Student: How can a small helical binder grip a surface that mixes greasy, aromatic and charged side chains, without burying polar groups unpaired? Our target is a nuclear transport factor 2 family protein from Mucilaginibacter.

The target sequence is: MKNLKVLLTMLLIVAGSLAKANNNDDDYKLTKAYASNIYIEAVTLGKLEGFESILDKDAKFCILMGNNKRVATYSKAEMLEYMQANLKGLKQLCTTSSAVVEENGQMSVLKVEMKYGDFTRTNYVTFADTGKGWKITNVCSVYK

The starting minibinder, 63 residues long, is: MSKLEELEELAKKAKEAPEYYFLLIEFFLMAKKGGGNKKDIKKFKKKAKKVREAVLKKQAKEE

Here is the predicted structure of the unmutated complex.
């Protein structure tokens, strides 16, 4: 493996695949590891397959331009439209890292940093264990 | 500087440095939600599409 970020991403994919070997084909798609991987692939590589399925029905997205004190909130539908129209197929020229920053048995927050040369986009991704598997309930993204 | 002028400056940067494309689109979405002029938003959509195409071509060339 070339670096820790690639290793962590591949480890999540492998872990999900191994769990699937002993269960029906869709059980691994209910895990937080799956939702985390799909999110990271969507925002870093523009790979949108499965992205809608990891979002809660009422998922919300908040974007903060900290230096300008500007805030925008986007619905699930608005974010899906934005991703499809503007980010699909676009690989981001950034260094990506992730870490769990909060966790209990019912929810988790993953911090995903996308470091570009002159700025950083940091995403705080909140997951909840719903009746339909682990789903993203909200994302707060901050530019610095 | 107006919000449209800021978007045009970011569009110029994004053609030369594709890492700014993400920031360009975020500013566009914030301007759109702020109730900007419909004609200006339509003109900007055309520019954003051309920038996206240029970024994709550069990205494919660099692998």
């Amino acid at each position: 493996m070339k670096n820790l970020k690639v290793l962590l991403t591949m480890l999540l994919i492998v872990a999900g695949s191994l769990a699937k070997a002993n269960n029906n084909d869709d059980d691994y798609k209910l895990t937080k590891a799956y939702a985390s991987n799909i999110y990271i692939e969507a925002v870093t590589l523009g790979k949108l397959e499965g992205f809608e399925s990891i979002l809660d029905k009422d998922a919300k997205f908040c974007i903060l331009m900290g230096n300008n004190k500007r805030v925008a909130t986007y619905s699930k539908a608005e974010m899906l439209e934005y991703m499809q129209a503007n980010l699909k197929g676009l690989k981001q020229l950034c260094t990506t890292s992730s870490a769990v920053v909060e966790e209990n048995g019912q929810m988790s927050v993953l911090k995903v940093e996308m470091k570009y040369g002159d700025f950083t986009r940091t995403n705080y991704v909140t997951f909840a264990d719903t009746g339909k598997g682990w789903k993203i309930t909200n994302v707060c993204s901050v530019y610095k | 500087m107006s919000k449209l002028e800021e978007l045009e400056e970011l569009a110029k940067k994004a053609k030369e440095a594709p890492e700014y494309y993400f920031l360009l689109i975020e500013f566009f979405l914030m301007a759109k939600k702020g109730g900007g002029n419909k004609k200006d938003i339509k003109k900007f959509k055309k520019k954003a599409k051309k920038v996206r195409e240029a970024v994709l071509k550069k990205q494919a060339k660099e692998e």

Tutor: Nothing here is measured in a lab: every structure and effect is a computer prediction. Each mutant alters the binder and is compared with the template, the best design so far. The starting template has no reliable placement on the target.

Student: Is Q59W, in the binder's third helix, a gain-of-affinity substitution?

Tutor: No, predicted affinity is about unchanged. With either the amide or the large indole, the binder's position is too uncertain to assign contacts.

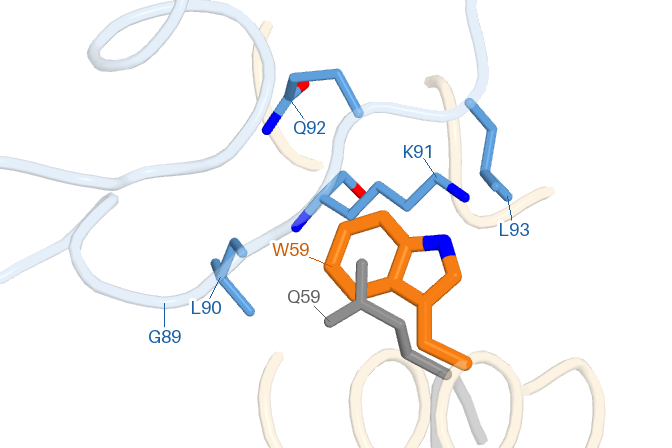
Q59W near target residues G89 to L93, with the old side chain gray, the new one orange and the target's residues blue. In every panel, a dashed line is a polar contact in that particular model; a bond that most other predictions lack is treated as absent in the text.

Student: Would you label L56I, in the same helix, as gain, loss or neutral?

Tutor: Neutral, as predicted. Moving the branch of this hydrophobic side chain leaves the docking unresolved.

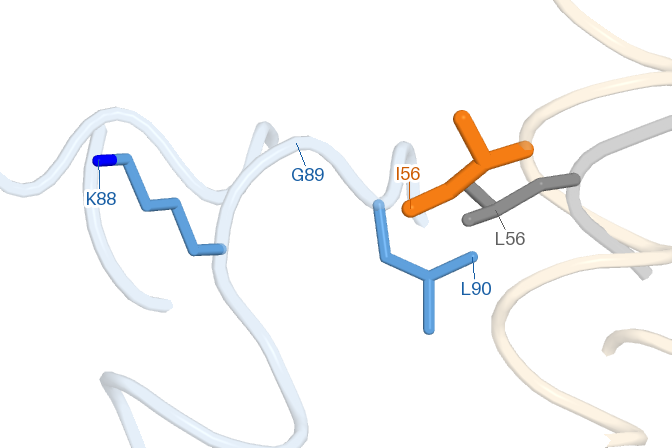
L56I with target K88, G89 and L90.

Student: Does binding rise after L23F, in the second helix?

Tutor: No, computed binding stays flat. An aromatic ring offers more surface than leucine, but no dependable interface appears.

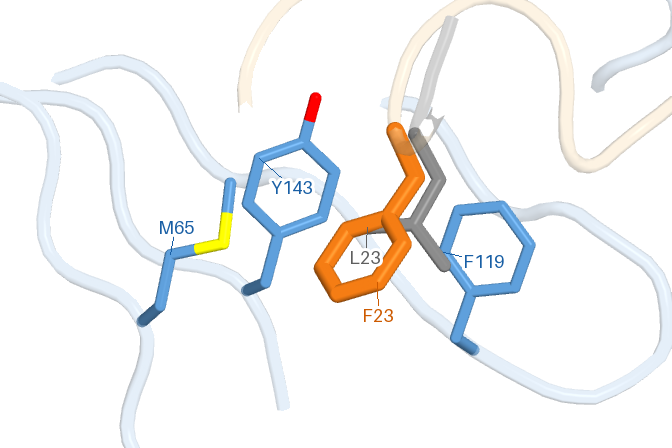
L23F with target M65, F119 and Y143.

Student: Does Q59A improve binding, or is it a liability?

Tutor: Neither; it's predicted to be neutral. Trimming the side chain to a methyl group settles the binder no better than enlarging it did.

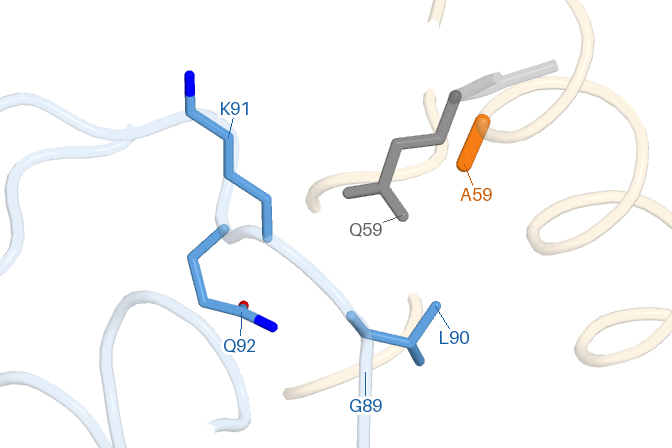
Q59A with target residues G89 to Q92.

Student: Does R52Y, in the third helix, gain affinity?

Tutor: No, modelled affinity is much the same. A positive charge gives way to a phenol, and the placement remains doubtful.

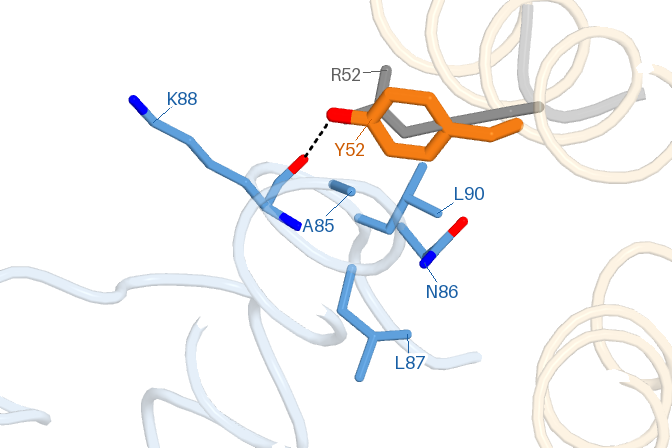
R52Y with target A85, N86, K88 and L90.

Student: And R52K: gain, loss or neutral?

Tutor: Neutral in the prediction. Lysine keeps the charge, and there are still no trustworthy contacts to compare.

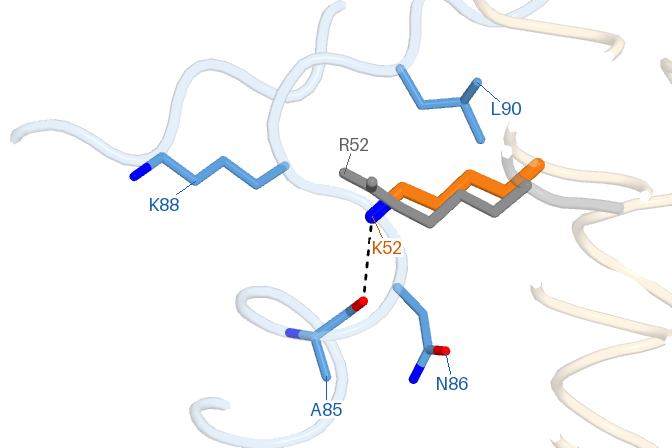
R52K with target A85, N86, K88 and L90.

Student: Does binding go up with E26F, in the second helix?

Tutor: No, it's expected to stay level. Exchanging the acid for a hydrophobic ring leaves the binder without a definite seat, so the template stands.

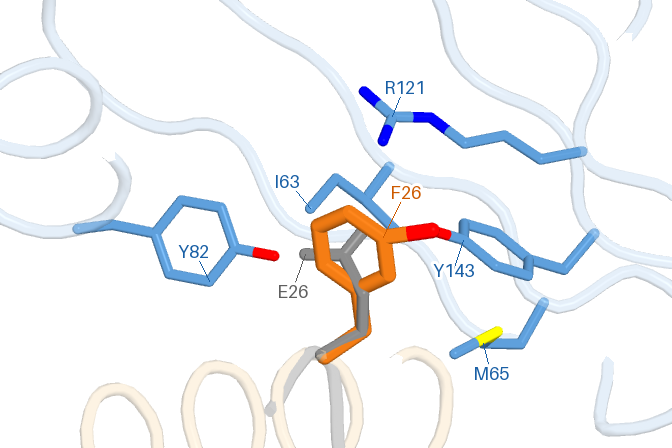
E26F with target I63, M65, Y82, R121 and Y143.

Student: Is Y20G together with Q59E an improvement or a liability?

Tutor: A predicted liability, so we drop it. Neither version docks convincingly, so contacts cannot explain why. Glycine may loosen the second helix, but the new acid in the third could also be responsible.

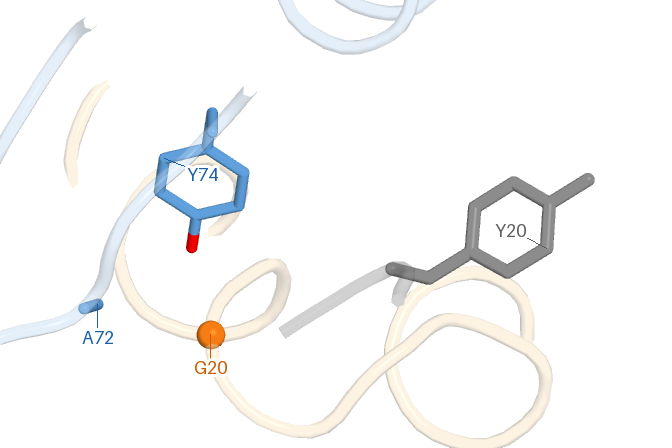
Y20G near target A72 and Y74, with the old binder laid onto the new pose.

Student: Is E26D a gain-of-affinity substitution?

Tutor: Yes, predicted affinity improves greatly, and this becomes the template. Where E26 had no assignable partners, D26 lies against the target's I63 and Y143, hydrogen-bonds to its Y82 and Y143, and forms a salt bridge with its R121. Aspartate is one methylene shorter, which plausibly puts the carboxylate at the right distance from these polar groups.

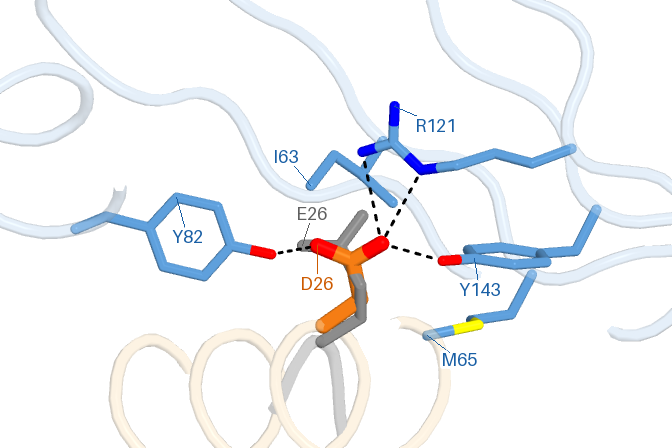
E26D with target I63, M65, Y82, R121 and Y143.

Student: How would you label P18L plus F22M, both in the second helix?

Tutor: A large predicted loss. In the template, P18 touches the target's L93, while F22 nestles among its Y82, L87, Q92, M114 and R121 and hydrogen-bonds through the backbone to its Y143. The mutant no longer docks reliably. Flexible methionine may fill that space poorly, or losing proline may reshape the helix; we cannot separate the two.

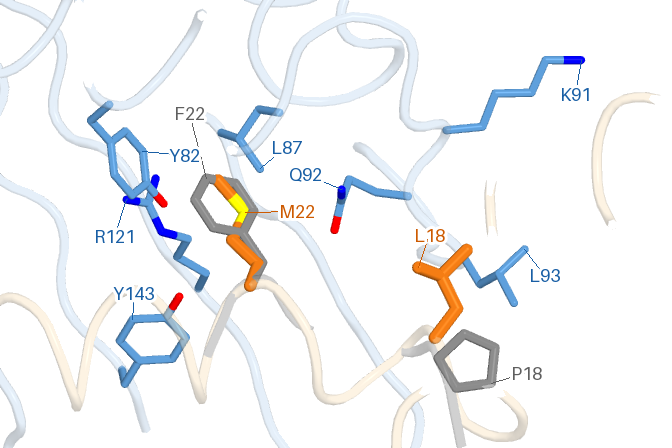
F22M and P18L with target Y82, L87, Q92, L93, R121 and Y143.

Student: On this template, does binding rise after R52K?

Tutor: No, modelled binding stays flat. R52 touches the target's N86 and hydrogen-bonds to its K88 backbone; lysine instead reaches the target's A85 backbone and L90. One set of contacts seems to be worth about as much as the other.

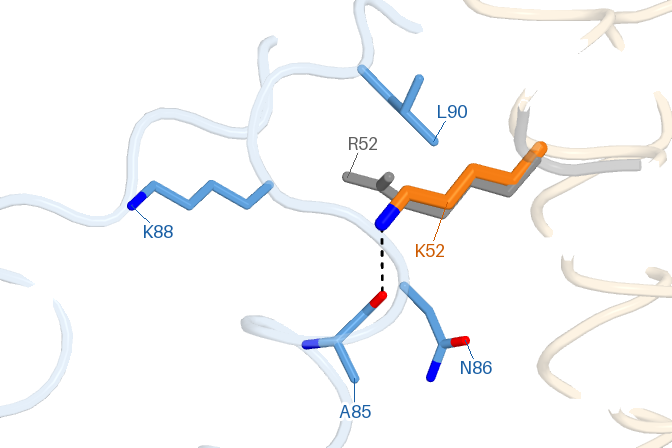
R52K with target A85, N86, K88 and L90.

Student: Does F27P, in the second helix, help or hurt?

Tutor: It's predicted to hurt. F27 rests against the target's M65 and R70, whereas proline only grazes M65. The binder's F22, L23 and Q59 also lose contacts with the target's Y82, M65 and G89, respectively. Proline lacks a backbone NH, so it probably distorts the helix as well as removing the aromatic ring.

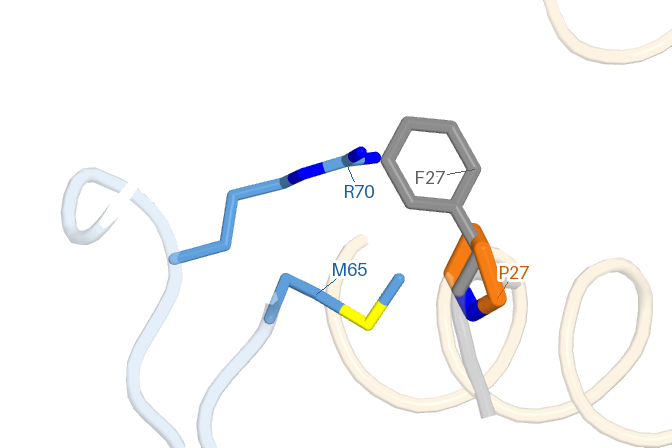
F27P with target M65 and R70.

Student: Does Q59T increase affinity?

Tutor: No, computed affinity is about unchanged. Q59 lies along the target's K91 and hydrogen-bonds to the backbone there and at G89. Threonine gives this up and just brushes the target's L93, while binder R52 gains contact with target L90. Those hydrogen bonds appear dispensable here, or their loss is offset.

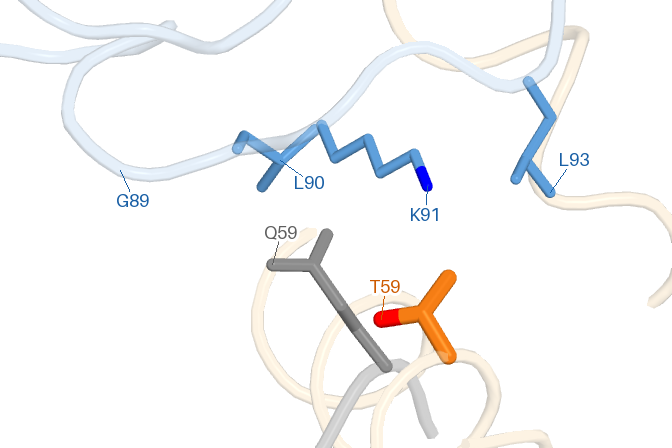
Q59T with target G89, L90, K91 and L93.

Student: Gain, loss or neutral for R52K with L56K?

Tutor: Neutral, by prediction. K52 keeps the contact with target N86 but shifts its hydrogen bond from the K88 backbone to A85. K56 meets target L90 as leucine did, presumably through its hydrocarbon stem, and binder K3 settles against target R70. We keep the existing template.

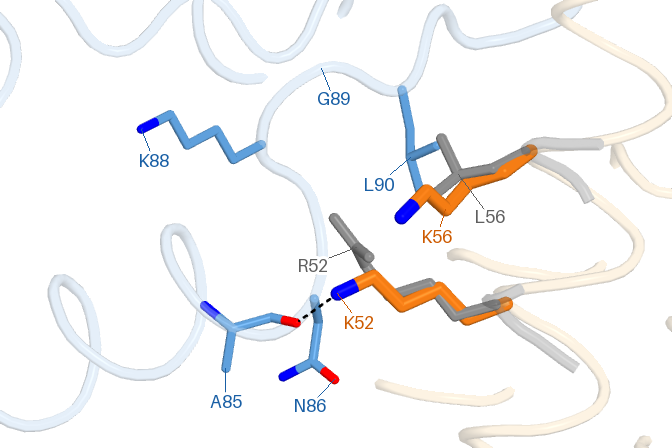
R52K and L56K with target A85, N86, K88, G89 and L90.

Student: Does binding rise with P18L plus F22Y?

Tutor: No, predicted binding falls sharply. The docking becomes unreliable, so the P18 contact with target L93 and the cluster around F22 can no longer be assigned. Tyrosine's hydroxyl might crowd that space, but both double mutants at these positions share P18L, which could account for both losses.

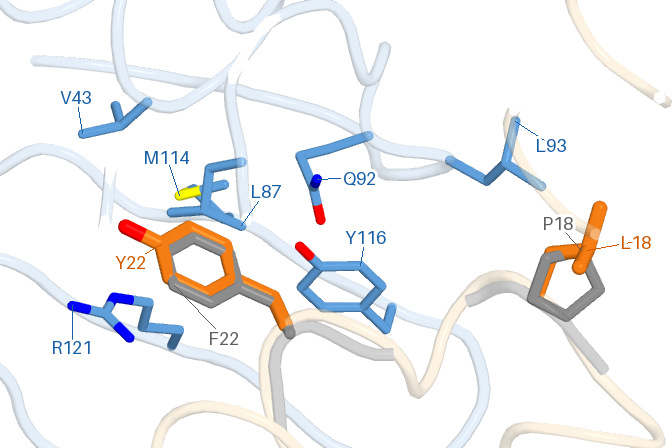
F22Y and P18L with target V43, L87, Q92, L93, M114, Y116 and R121.

Student: Is D26W an improvement or a liability?

Tutor: A liability, as modelled. Tryptophan keeps the target's I63 and Y143, including a hydrogen bond to the latter, and adds M65 and M79. However, it loses the Y82 hydrogen bond and R121 salt bridge. Binder F22 also leaves target Y82, M114 and R121 for L90 and L93, and binder E19 picks up L93. Extra bulk apparently cannot replace a well-placed charge.

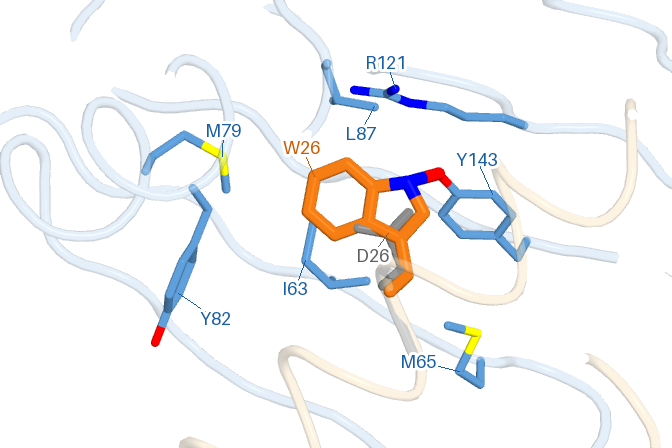
D26W with target I63, M65, M79, Y82, R121 and Y143.

Student: Does K3M in the first helix, with L29F in the second, gain affinity?

Tutor: Yes, predicted affinity improves, and both enter the template. K3 only skims the target's R70, whereas M3 lies against it, perhaps because like charges no longer repel. F29 keeps leucine's contacts with target Y74 and Y82 and adds A72; a ring may suit those tyrosines. Binder F22 loses target Y82, and binder K33 loses Y74. Neither substitution can be credited alone.

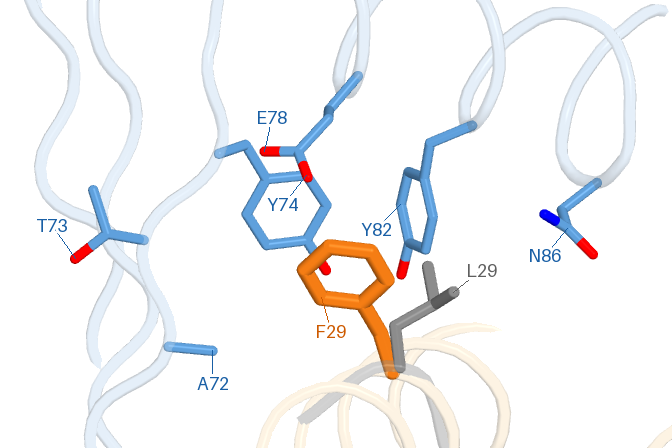
L29F with target A72, T73, Y74, E78, Y82 and N86.

Student: How would you label Q59N?

Tutor: A large predicted gain, so it becomes the template. Asparagine keeps the contact and backbone hydrogen bond with target K91 but drops the bond to G89. Binder V55 and K58 now reach target L93, and binder E62 forms a salt bridge with K91, while binder Y20 loses its hydrogen bond to target D118. The shorter amide may draw the third helix closer. Shortness alone seems insufficient, since threonine was neutral on the previous template.

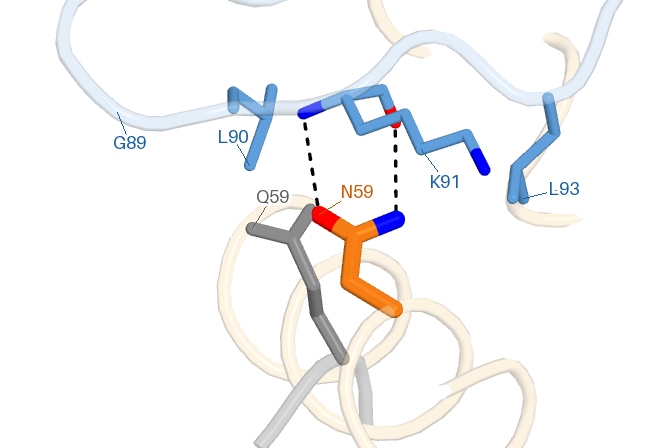
Q59N with target G89, L90, K91 and L93.

Student: Which design is best overall?

Tutor: The one carrying K3M, E26D, L29F and Q59N. Its modelled interface is confident, and its predicted binding far exceeds that of the start.

Its sequence is: MSMLEELEELAKKAKEAPEYYFLLIDFFFMAKKGGGNKKDIKKFKKKAKKVREAVLKKNAKEE

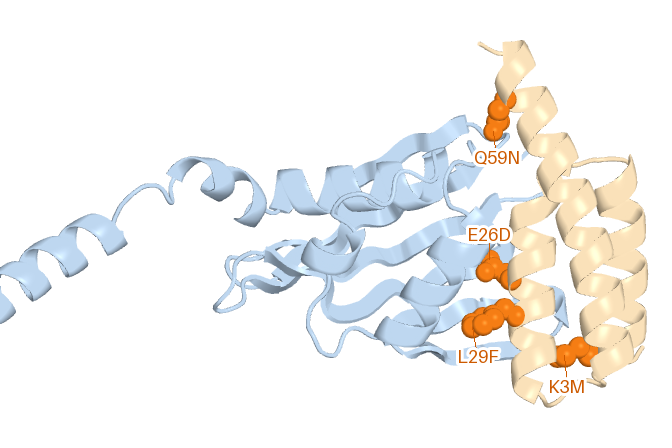
The final complex, with the target pale blue, the binder pale orange and side chains that differ from the start as orange spheres.

Student: So what does this target want from a binder?

Tutor: The predictions favor an intact second helix with a short acid at binder position 26, meeting target Y82, R121 and Y143. Around it sit the binder's hydrophobic F22, L23, F27, F29 and M30, covering a target surface that includes I63, M65, Y74, L87 and M114. Methionine at binder position 3, beside target R70, and phenylalanine at 29 are favored as a pair.

In the third helix, they favor a short amide at 59 for the target's K91 backbone, with binder V55 against target L90 and L93 and binder E62 pairing with K91. Binder positions 52 and 56 tolerate lysine. The predictions argue against glutamate or bulky aromatics at 26, proline at 27, Y20G with Q59E, and replacing P18 and F22 together.